# Nanobody design against a Maricaulis STAS/SEC14 domain protein

The target is a STAS/SEC14 domain-containing protein from Maricaulis, and the sequence used may be just one domain of it.

Target sequence: MPVILEAGSPASLLLVRFSGTLAPDGAAEDLARISEESAGYSALLADWREAEIALSTIEFMSLTDDWFRMPAARLKAAHIFHAERHKDQAMLFQTKGFLVGGQFRVFSEYGEARSWLDAWTGPRA

The binder is a 115-residue nanobody (VHH), numbered sequentially rather than by an antibody scheme.

Starting sequence: QVQLQESGGGLVQAGGSLRLSCAVSGITISNFFMYWYRQAPGKQRELVAIILTSGTPDYADSAKGRFTISRDNTKNTVYLQMDNLKPEDTAVYYCNAGNFVGPYWGQGTQVTVSS

Modelled complex:
Amino acid sequence: MPVILEAGSPASLLLVRFSGTLAPDGAAEDLARISEESAGYSALLADWREAEIALSTIEFMSLTDDWFRMPAARLKAAHIFHAERHKDQAMLFQTKGFLVGGQFRVFSEYGEARSWLDAWTGPRA
Amino acid sequence: QVQLQESGGGLVQAGGSLRLSCAVSGITISNFFMYWYRQAPGKQRELVAIILTSGTPDYADSAKGRFTISRDNTKNTVYLQMDNLKPEDTAVYYCNAGNFVGPYWGQGTQVTVSS
């Protein structure tokens, strides 16, 4: 699956854009590459809107479990899902993240995701 | 305010059946994905079944063919029908409601399957 990785503004932000099909056979490898590349960054913005998620409900939940076990999941992260095509995946992802207590949030709009990332100053406690 | 109350657990012989219920108040479950998790002593909590807002269910491999999740939005209640129970199914079963606002958990109900 094509995954585009680039430094954002500020350079401590990793931008991740998914395009193409996320399928069971390649998904874990794609996530492992993102986690490896996330070293040296303090925040992550992942844009899923152009992805076709070709996973069952349980397959997608298993993939999100794998993600939340990776080092990259400890970064402050905004995840952007398509409002209609990914409604179920966005809700599944958010629910799993609540269970593990990650520093993340799910959005359907780039501007809202970016505003949240830019406004967040870190945990006070 | 929000309360998820599981019931229907107990002691059952292997091969038997139980039906768990999760009565929910303080939220309307029609807007939530509903989950059953279980946790055996010394093990991590694991997903058993999910039912989406559409009514579409999905199951962990350990539950497929034996367990059935369902929802009754008019009673604000979720069910887990468990058939052909095995000693390995012994665990505390938790109801969970999830959406973008938050997860809500029940207190759990014990299921014990004797050989």
């Amino acid at each position: 699956m094509p995954v585009i990785l680039e430094a954002g503004s500020p350079a401590s932000l990793l931008l991740v854009r998914f395009s193409g099909t996320l399928a069971p056979d390649g998904a874990a490898e794609d996530l492992a590459r993102i986690s490896e590349e996330s070293a040296g960054y303090s925040a992550l913005l992942a844009d899923w809107r152009e992805a076709e998620i070709a996973l069952s409900t349980i397959e997608f939940m298993s993939l999100t479990d794998d993600w939340f076990r990776m080092p990259a999941a400890r970064l402050k992260a905004a995840h952007i899902f398509h409002a209609e095509r990914h409604k179920d995946q966005a809700m599944l992802f958010q629910t799993k993240g609540f269970l593990v207590g990650g520093q993340f949030r799910v959005f359907s709009e780039y501007g809202e995701a970016r505003s949240w990332l830019d406004a967040w100053t870190g945990p006070r406690a | 305010q929000v309360q998820l109350q599981e019931s229907g657990g107990g002691l059952v012989q292997a091969g038997g059946s139980l039906r768990l219920s999760c009565a929910v108040s303080g939220i309307t479950i029609s807007n939530f994905f509903m989950y059953w998790y279980r946790q055996a002593p010394g093990k991590q909590r694991e997903l058993v079944a999910i039912i989406l807002t559409s009514g579409t269910p999905d199951y962990a491999d350990s539950a497929k063919g034996r367990f059935t999740i369902s929802r009754d939005n008019t009673k604000n209640t979720v069910y887990l029908q468990m058939d052909n129970l095995k000693p390995e199914d012994t665990a505390v079963y938790y109801c969970n409601a999830g959406n973008f606002v938050g997860p809500y958990w029940g207190q759990g109900t014990q299921v014990t399957v004797s050989s």

The site is mostly helical and centres on target residues Ser56 to Met61 and Lys87 to Leu99. All structures and binding effects described here come from computation, not from measurement. Each variant is made from the reference, the best design so far, and compared with it. Mutated residues always belong to the nanobody.

## CDR2 and CDR3 contacts

The first variant combines Leu52 to Asp, Asp58 to Ser and Gly98 to Ala. Leu52 grazes target Thr57 and Asp88, and Gly98 grazes target Met91 and Thr95. Asp58 lies against target Thr57 and Ile58, hydrogen bonding to the latter's backbone. The variant ranks worse and has no reliable modelled placement. A new carboxylate near target Asp88 could be unfavorable, but the three effects cannot be separated.

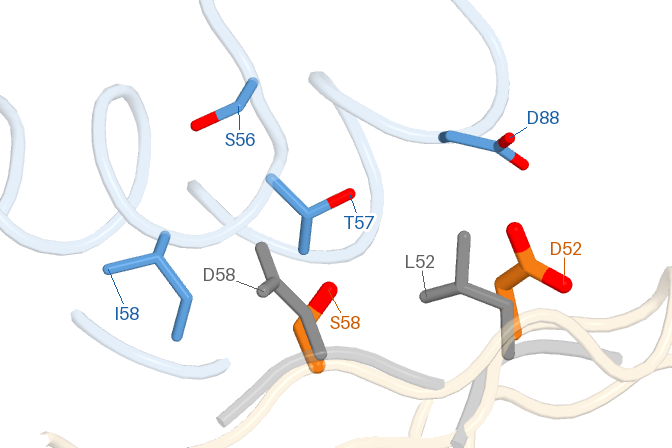
Asp58 to Ser and Leu52 to Asp beside target Ser56, Thr57, Ile58 and Asp88, with old side chains gray, new ones orange and target residues blue. In every panel, a dashed line is a polar contact in that particular model; the text goes by what most predictions agree on, which may be fewer bonds.

Gly102 to Ala adds a methyl group where CDR3 brushes target Phe98. Predicted binding is essentially unchanged. Alanine makes the same marginal contact, and the reference stays.

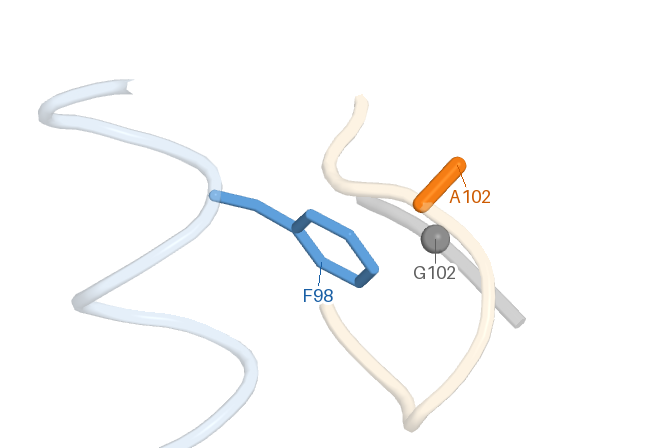
Gly102 to Ala near target Phe98.

## CDR1 and the target's helical face

Tyr35 to Val shrinks a CDR1 side chain that rests on target Met61 and Thr95. The modelled interface improves greatly, and this variant becomes the reference. Valine has no steady target contact, but nanobody Phe33 and Pro103 now reach target Thr95, and Leu52 settles against target Thr57. Removing the ring may let these surrounding residues seat more closely.

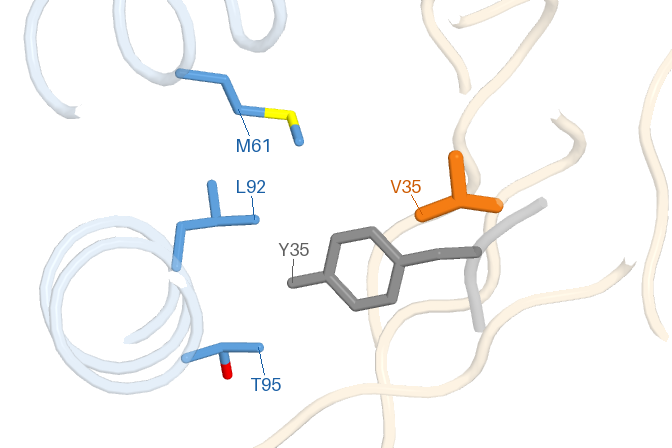
Tyr35 to Val with target Met61, Leu92 and Thr95.

Asn31 to Leu is paired with Gly102 to Asn. The original residues only skim the target, at Met91 and Phe98 respectively. The pair is predicted to bind far worse, and its position on the target is uncertain. Such light contacts do not explain so large a loss.

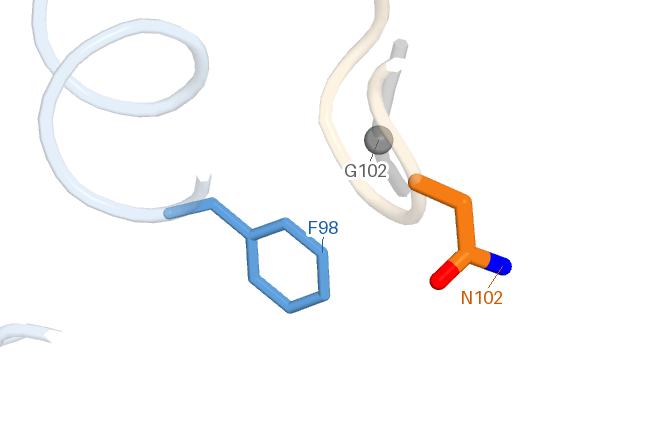
Gly102 to Asn near target Phe98.

## CDR3 glycines

Gly102 to Ala is tested again, now alongside Val35, with the glycine still just brushing target Phe98. This time it underperforms in silico. Alanine sits more firmly on Phe98, and nanobody Tyr37 gains a hydrogen bond to target Lys96. The contacts do not account for the decline, a reminder that more contact need not mean a better design.

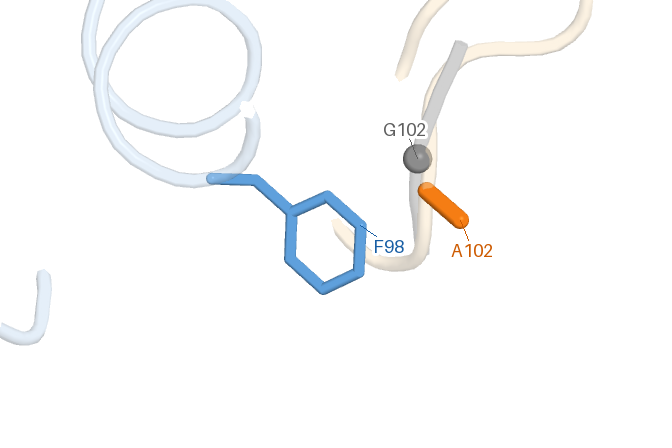
Gly102 to Ala beside target Phe98, in the Val35 background.

Gly98 to Arg puts a long, charged side chain where the glycine lightly meets target Met91 and Thr95. The variant ranks far worse, with no dependable binding geometry. There is probably too little room for a side chain this close to the target helix.

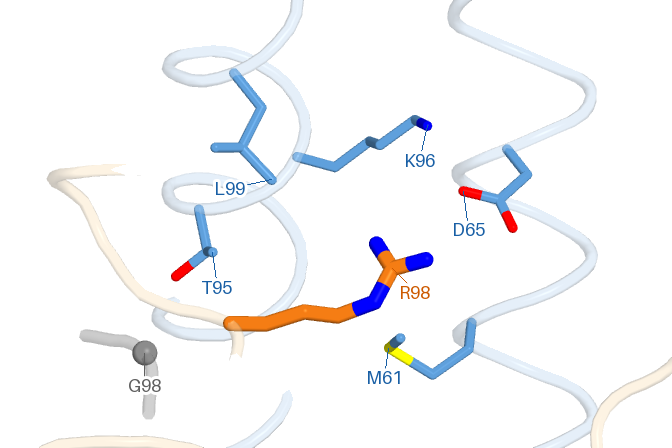
Gly98 to Arg among target Met61, Asp65, Thr95, Lys96 and Leu99.

## Polar contacts in CDR2

Thr53 to Tyr replaces a residue that hydrogen bonds to target Asp88 and leans on target Met91. The mutation is predicted to impair binding severely, and the complex cannot be modelled with confidence. Tyrosine keeps a hydroxyl but holds it much farther out, which probably breaks the bond.

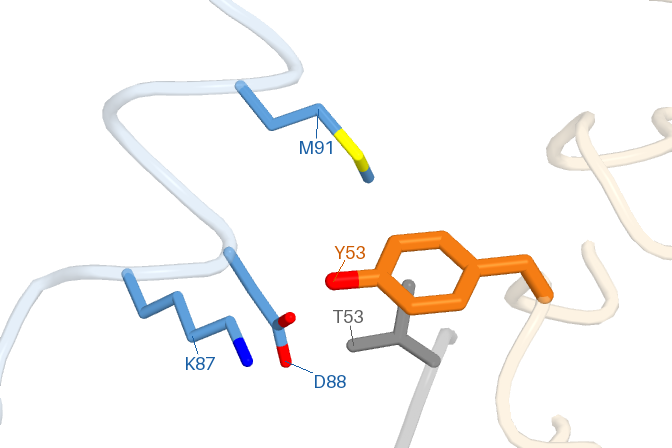
Thr53 to Tyr with target Lys87, Asp88 and Met91.

Asp58 to Asn comes with Gly98 to Asn. In this reference, Asp58 hydrogen bonds to target Ser56 and the backbone of Thr57 and Ile58, while Gly98 lies near target Met91 and Thr95. The modelled interface deteriorates sharply, leaving no trustworthy placement. An amide may accept backbone hydrogen bonds less well than a carboxylate, although filling position 98 could be enough to explain the result.

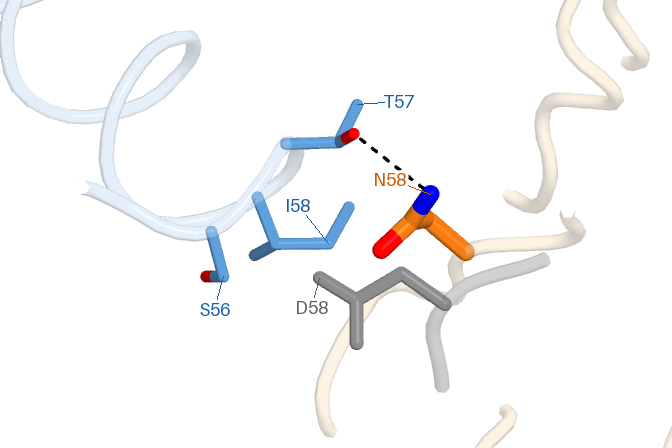
Asp58 to Asn with target Ser56, Thr57 and Ile58.

## Around target Met91, Thr95 and Phe98

The next variant carries Phe33 to Ile, Ile50 to Glu and Asn99 to Phe. Phe33 covers target Met91, Leu92 and Thr95, and Ile50 meets target Thr57 and Met61. Asn99 rests on target Met91 and makes a backbone hydrogen bond to target Thr95. The variant is predicted to bind far worse, and no convincing arrangement emerges. A charge against methionine, a lost ring and added bulk are all plausible causes.

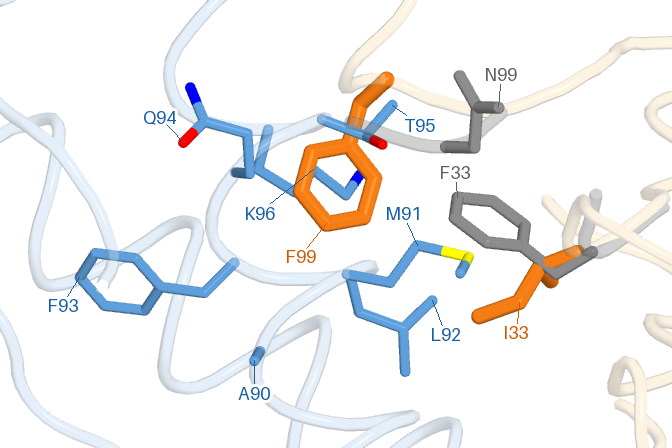
Asn99 to Phe and Phe33 to Ile, laid onto the earlier design's pose, with target Ala90 through Lys96.

Thr53 to Ile and Val101 to Ile alter the threonine touching target Asp88 and Met91 and a valine that skims target Phe98. Together they rank worse. Ile53 keeps the Met91 contact but cannot hydrogen bond to Asp88, Ile101 remains peripheral, and nanobody Tyr37 gains a bond to target Lys96. The lost hydroxyl is the likelier cause, consistent with the Tyr53 result.

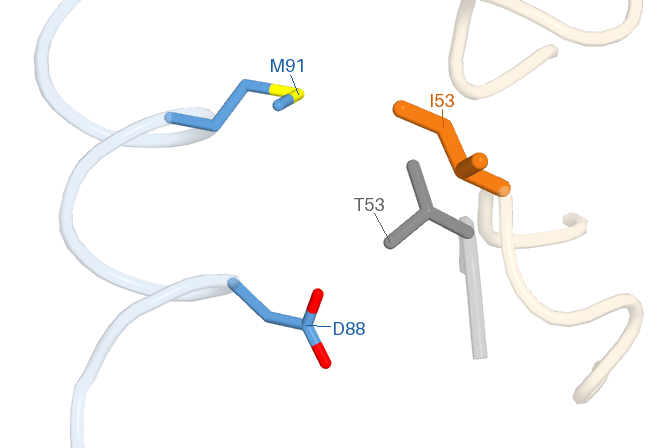
Thr53 to Ile with target Asp88 and Met91.

Asn99 to Ala and Gly102 to Met shorten the residue on target Met91 and Thr95 and lengthen the one near target Phe98. The variant underperforms badly in silico, and its placement is unresolved. Either lost packing at 99 or extra bulk at 102 could be responsible.

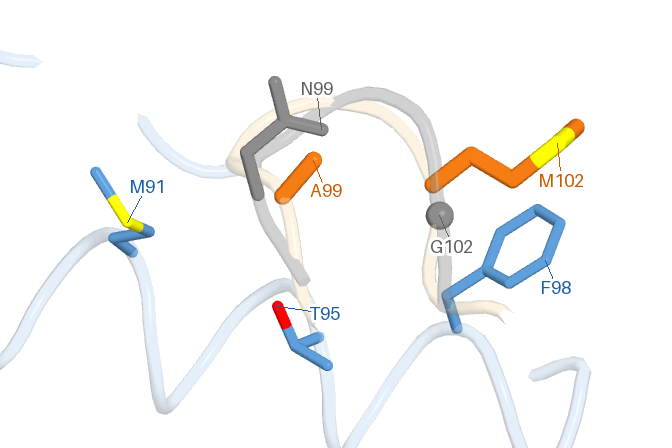
Asn99 to Ala and Gly102 to Met with target Met91, Thr95 and Phe98.

Asn99 to Tyr, again with Gly102 to Met, puts a ring in place of the asparagine on target Met91 and Thr95. This pair also ranks far worse, without a credible docked structure. Both variants lose Asn99 and gain Met102, so neither mutation can be singled out.

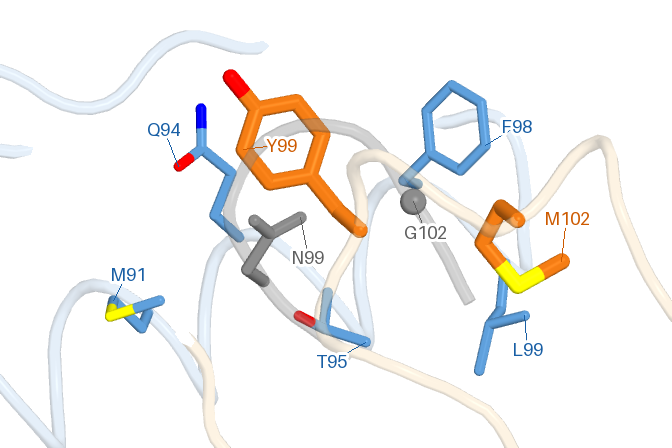
Asn99 to Tyr and Gly102 to Met with target Met91, Gln94, Thr95, Phe98 and Leu99.

## The CDR1 ring and CDR3

Phe33 to Tyr adds a hydroxyl to the ring covering target Met91, Leu92 and Thr95. It is predicted to impair binding. Tyrosine keeps those contacts but gains no hydrogen bond, and nanobody Pro103 loses its contact with target Phe98. The longer side chain may nudge the nanobody out of position.

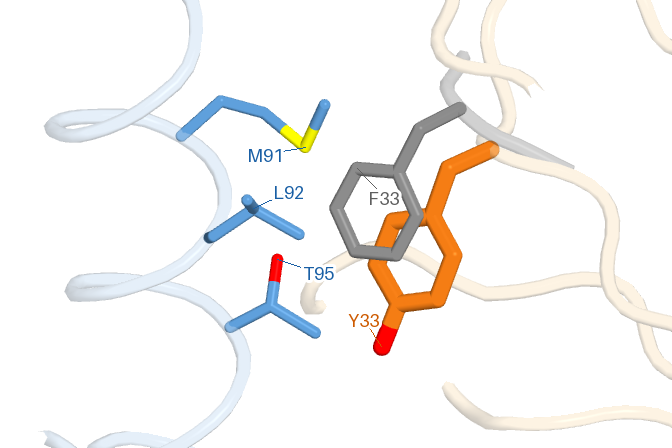
Phe33 to Tyr with target Met91, Leu92 and Thr95.

Phe33 to His changes the same ring, together with Pro103 to Ala, where proline lies on target Thr95, Phe98 and Leu99. The variant outperforms the reference in silico by a wide margin and replaces it. His33 retains the ring's contacts and adds a hydrogen bond to Thr95, while Ala103 keeps Phe98 and Leu99. Nanobody Val35 now reaches target Met61, and Leu52 leaves target Thr57. A compact polar ring may suit this partly polar patch, but the alanine may contribute as well.

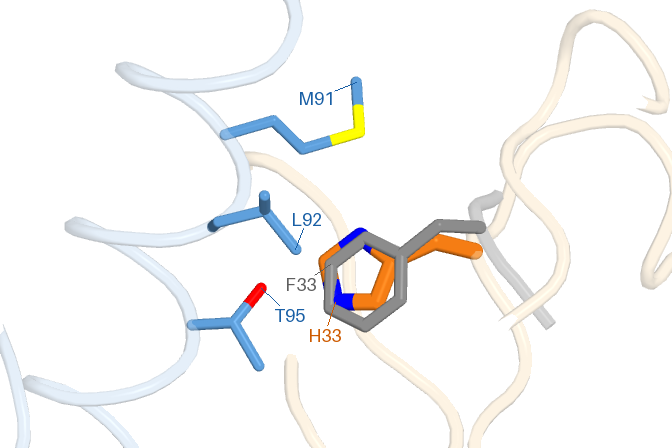
Phe33 to His with target Met91, Leu92 and Thr95.

Val101 to Glu and Gly102 to Ala change two residues at the fringe of target Phe98. The variant ranks about level with the reference and is not carried forward. Both new residues remain marginal contacts, so the glutamate probably faces solvent.

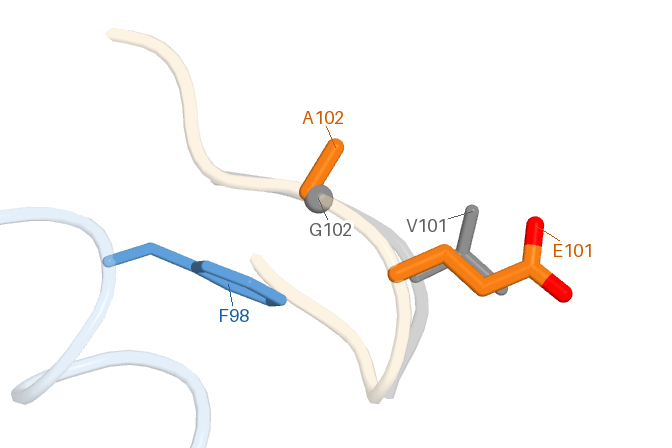
Val101 to Glu and Gly102 to Ala near target Phe98.

## Around target Met61

Val35 to Tyr, Ile50 to Val and Val101 to Glu are made together. Val35 touches target Met61, Ile50 touches target Thr57, Ile58 and Met61, and Val101 grazes target Phe98. The variant is predicted to bind better and becomes the reference.

Tyr35 spans target Met61, Leu92 and Thr95, Val50 keeps Thr57 and Met61, and Glu101 stays peripheral. Nanobody His33 leaves Thr95 to contact target Asp88 and hydrogen bond to its backbone, while nanobody Asn99 loses its bond to Thr95. Removing Tyr35 helps earlier, so its value probably depends on its neighbours: smaller residues at 33, 50 and 103 may now leave room for it. No variant isolates that effect.

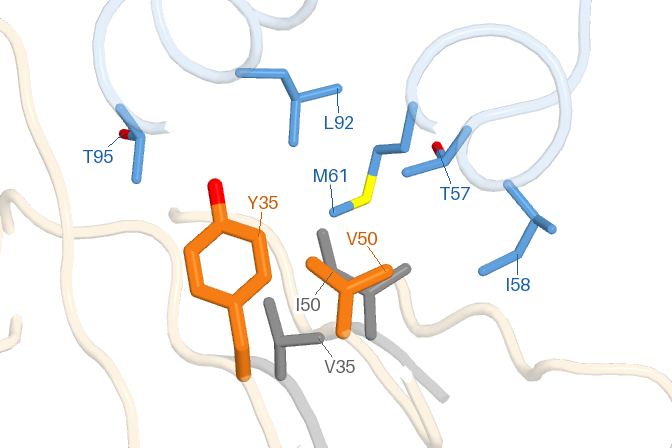
Ile50 to Val and Val35 to Tyr with target Thr57, Ile58, Met61, Leu92 and Thr95.

## CDR3 along the target helix

Gly102 to Val places a branched side chain at the light contact with target Phe98. The modelled interface holds about steady, and the reference stays. Valine also only brushes Phe98, so it seems to add little.

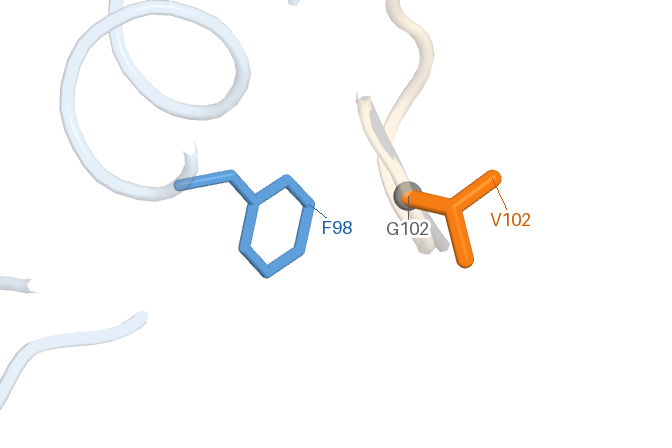
Gly102 to Val near target Phe98.

Gly98 to Ser adds a small polar side chain where glycine skims target Met91 and Thr95. The variant is predicted to bind far worse. Serine presses on Thr95, while nanobody His33 loses its bond to the target Asp88 backbone and Ala103 loses target Leu99. Even this small side chain appears to wedge the surfaces apart.

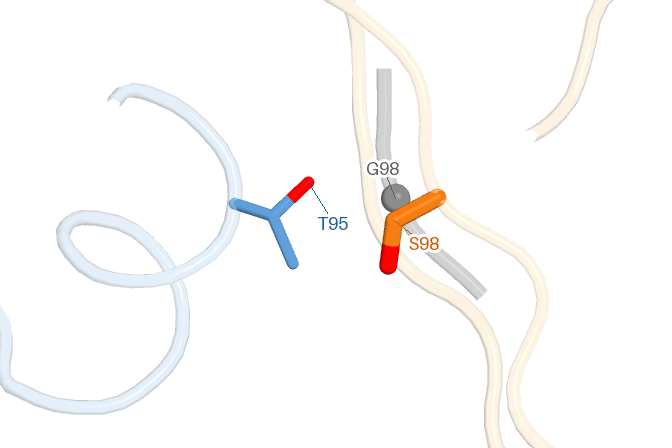
Gly98 to Ser beside target Thr95.

## What the target wants from a binder

The best design overall carries Phe33 to His, Ile50 to Val, Val101 to Glu and Pro103 to Ala, with Tyr35 restored. It ranks far better than the start, and its interface is predicted with confidence.

Final sequence: QVQLQESGGGLVQAGGSLRLSCAVSGITISNFHMYWYRQAPGKQRELVAVILTSGTPDYADSAKGRFTISRDNTKNTVYLQMDNLKPEDTAVYYCNAGNFEGAYWGQGTQVTVSS

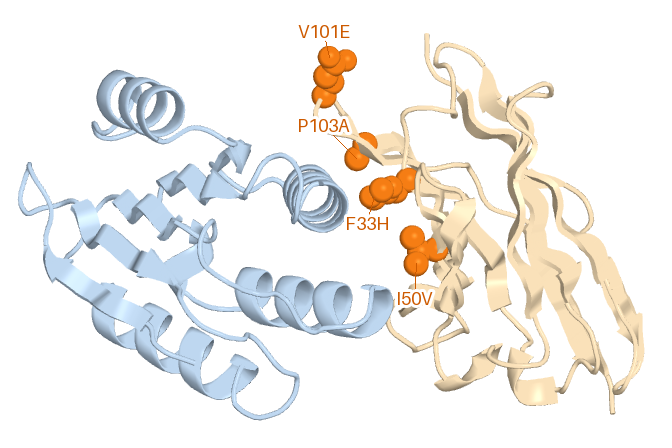
The final complex, with the target pale blue, the nanobody pale orange and side chains that differ from the start as orange spheres.

The predictions favor closely fitted nonpolar packing with a few well-placed hydrogen bonds. Nanobody Leu47 and Val50 cover the patch around target Met61, while Asp58 bonds to the backbone of target Thr57 and Ile58. A compact polar ring, His33, meets target Asp88, Met91 and Leu92, with Leu52 also against Asp88. Tyr35 bridges the two helical segments, though the preferred size there appears to depend on its neighbours. Nanobody Asn99 and Phe100 cover target Met91 and its surroundings, and a small Ala103 and aromatic Trp105 cover the Phe98 and Leu99 end.

The predictions also favor keeping nanobody Gly98 and a short hydroxyl side chain at 53. Asp58 and Asn99 are best retained too, although they are only ever changed alongside other mutations. Position 101 tolerates a charge, and position 102 can accept alanine or valine in some backgrounds but gains nothing from them. The changes to avoid are any side chain at 98, tyrosine at 33 or 53 and, less certainly, charge at 50 or methionine or asparagine at 102.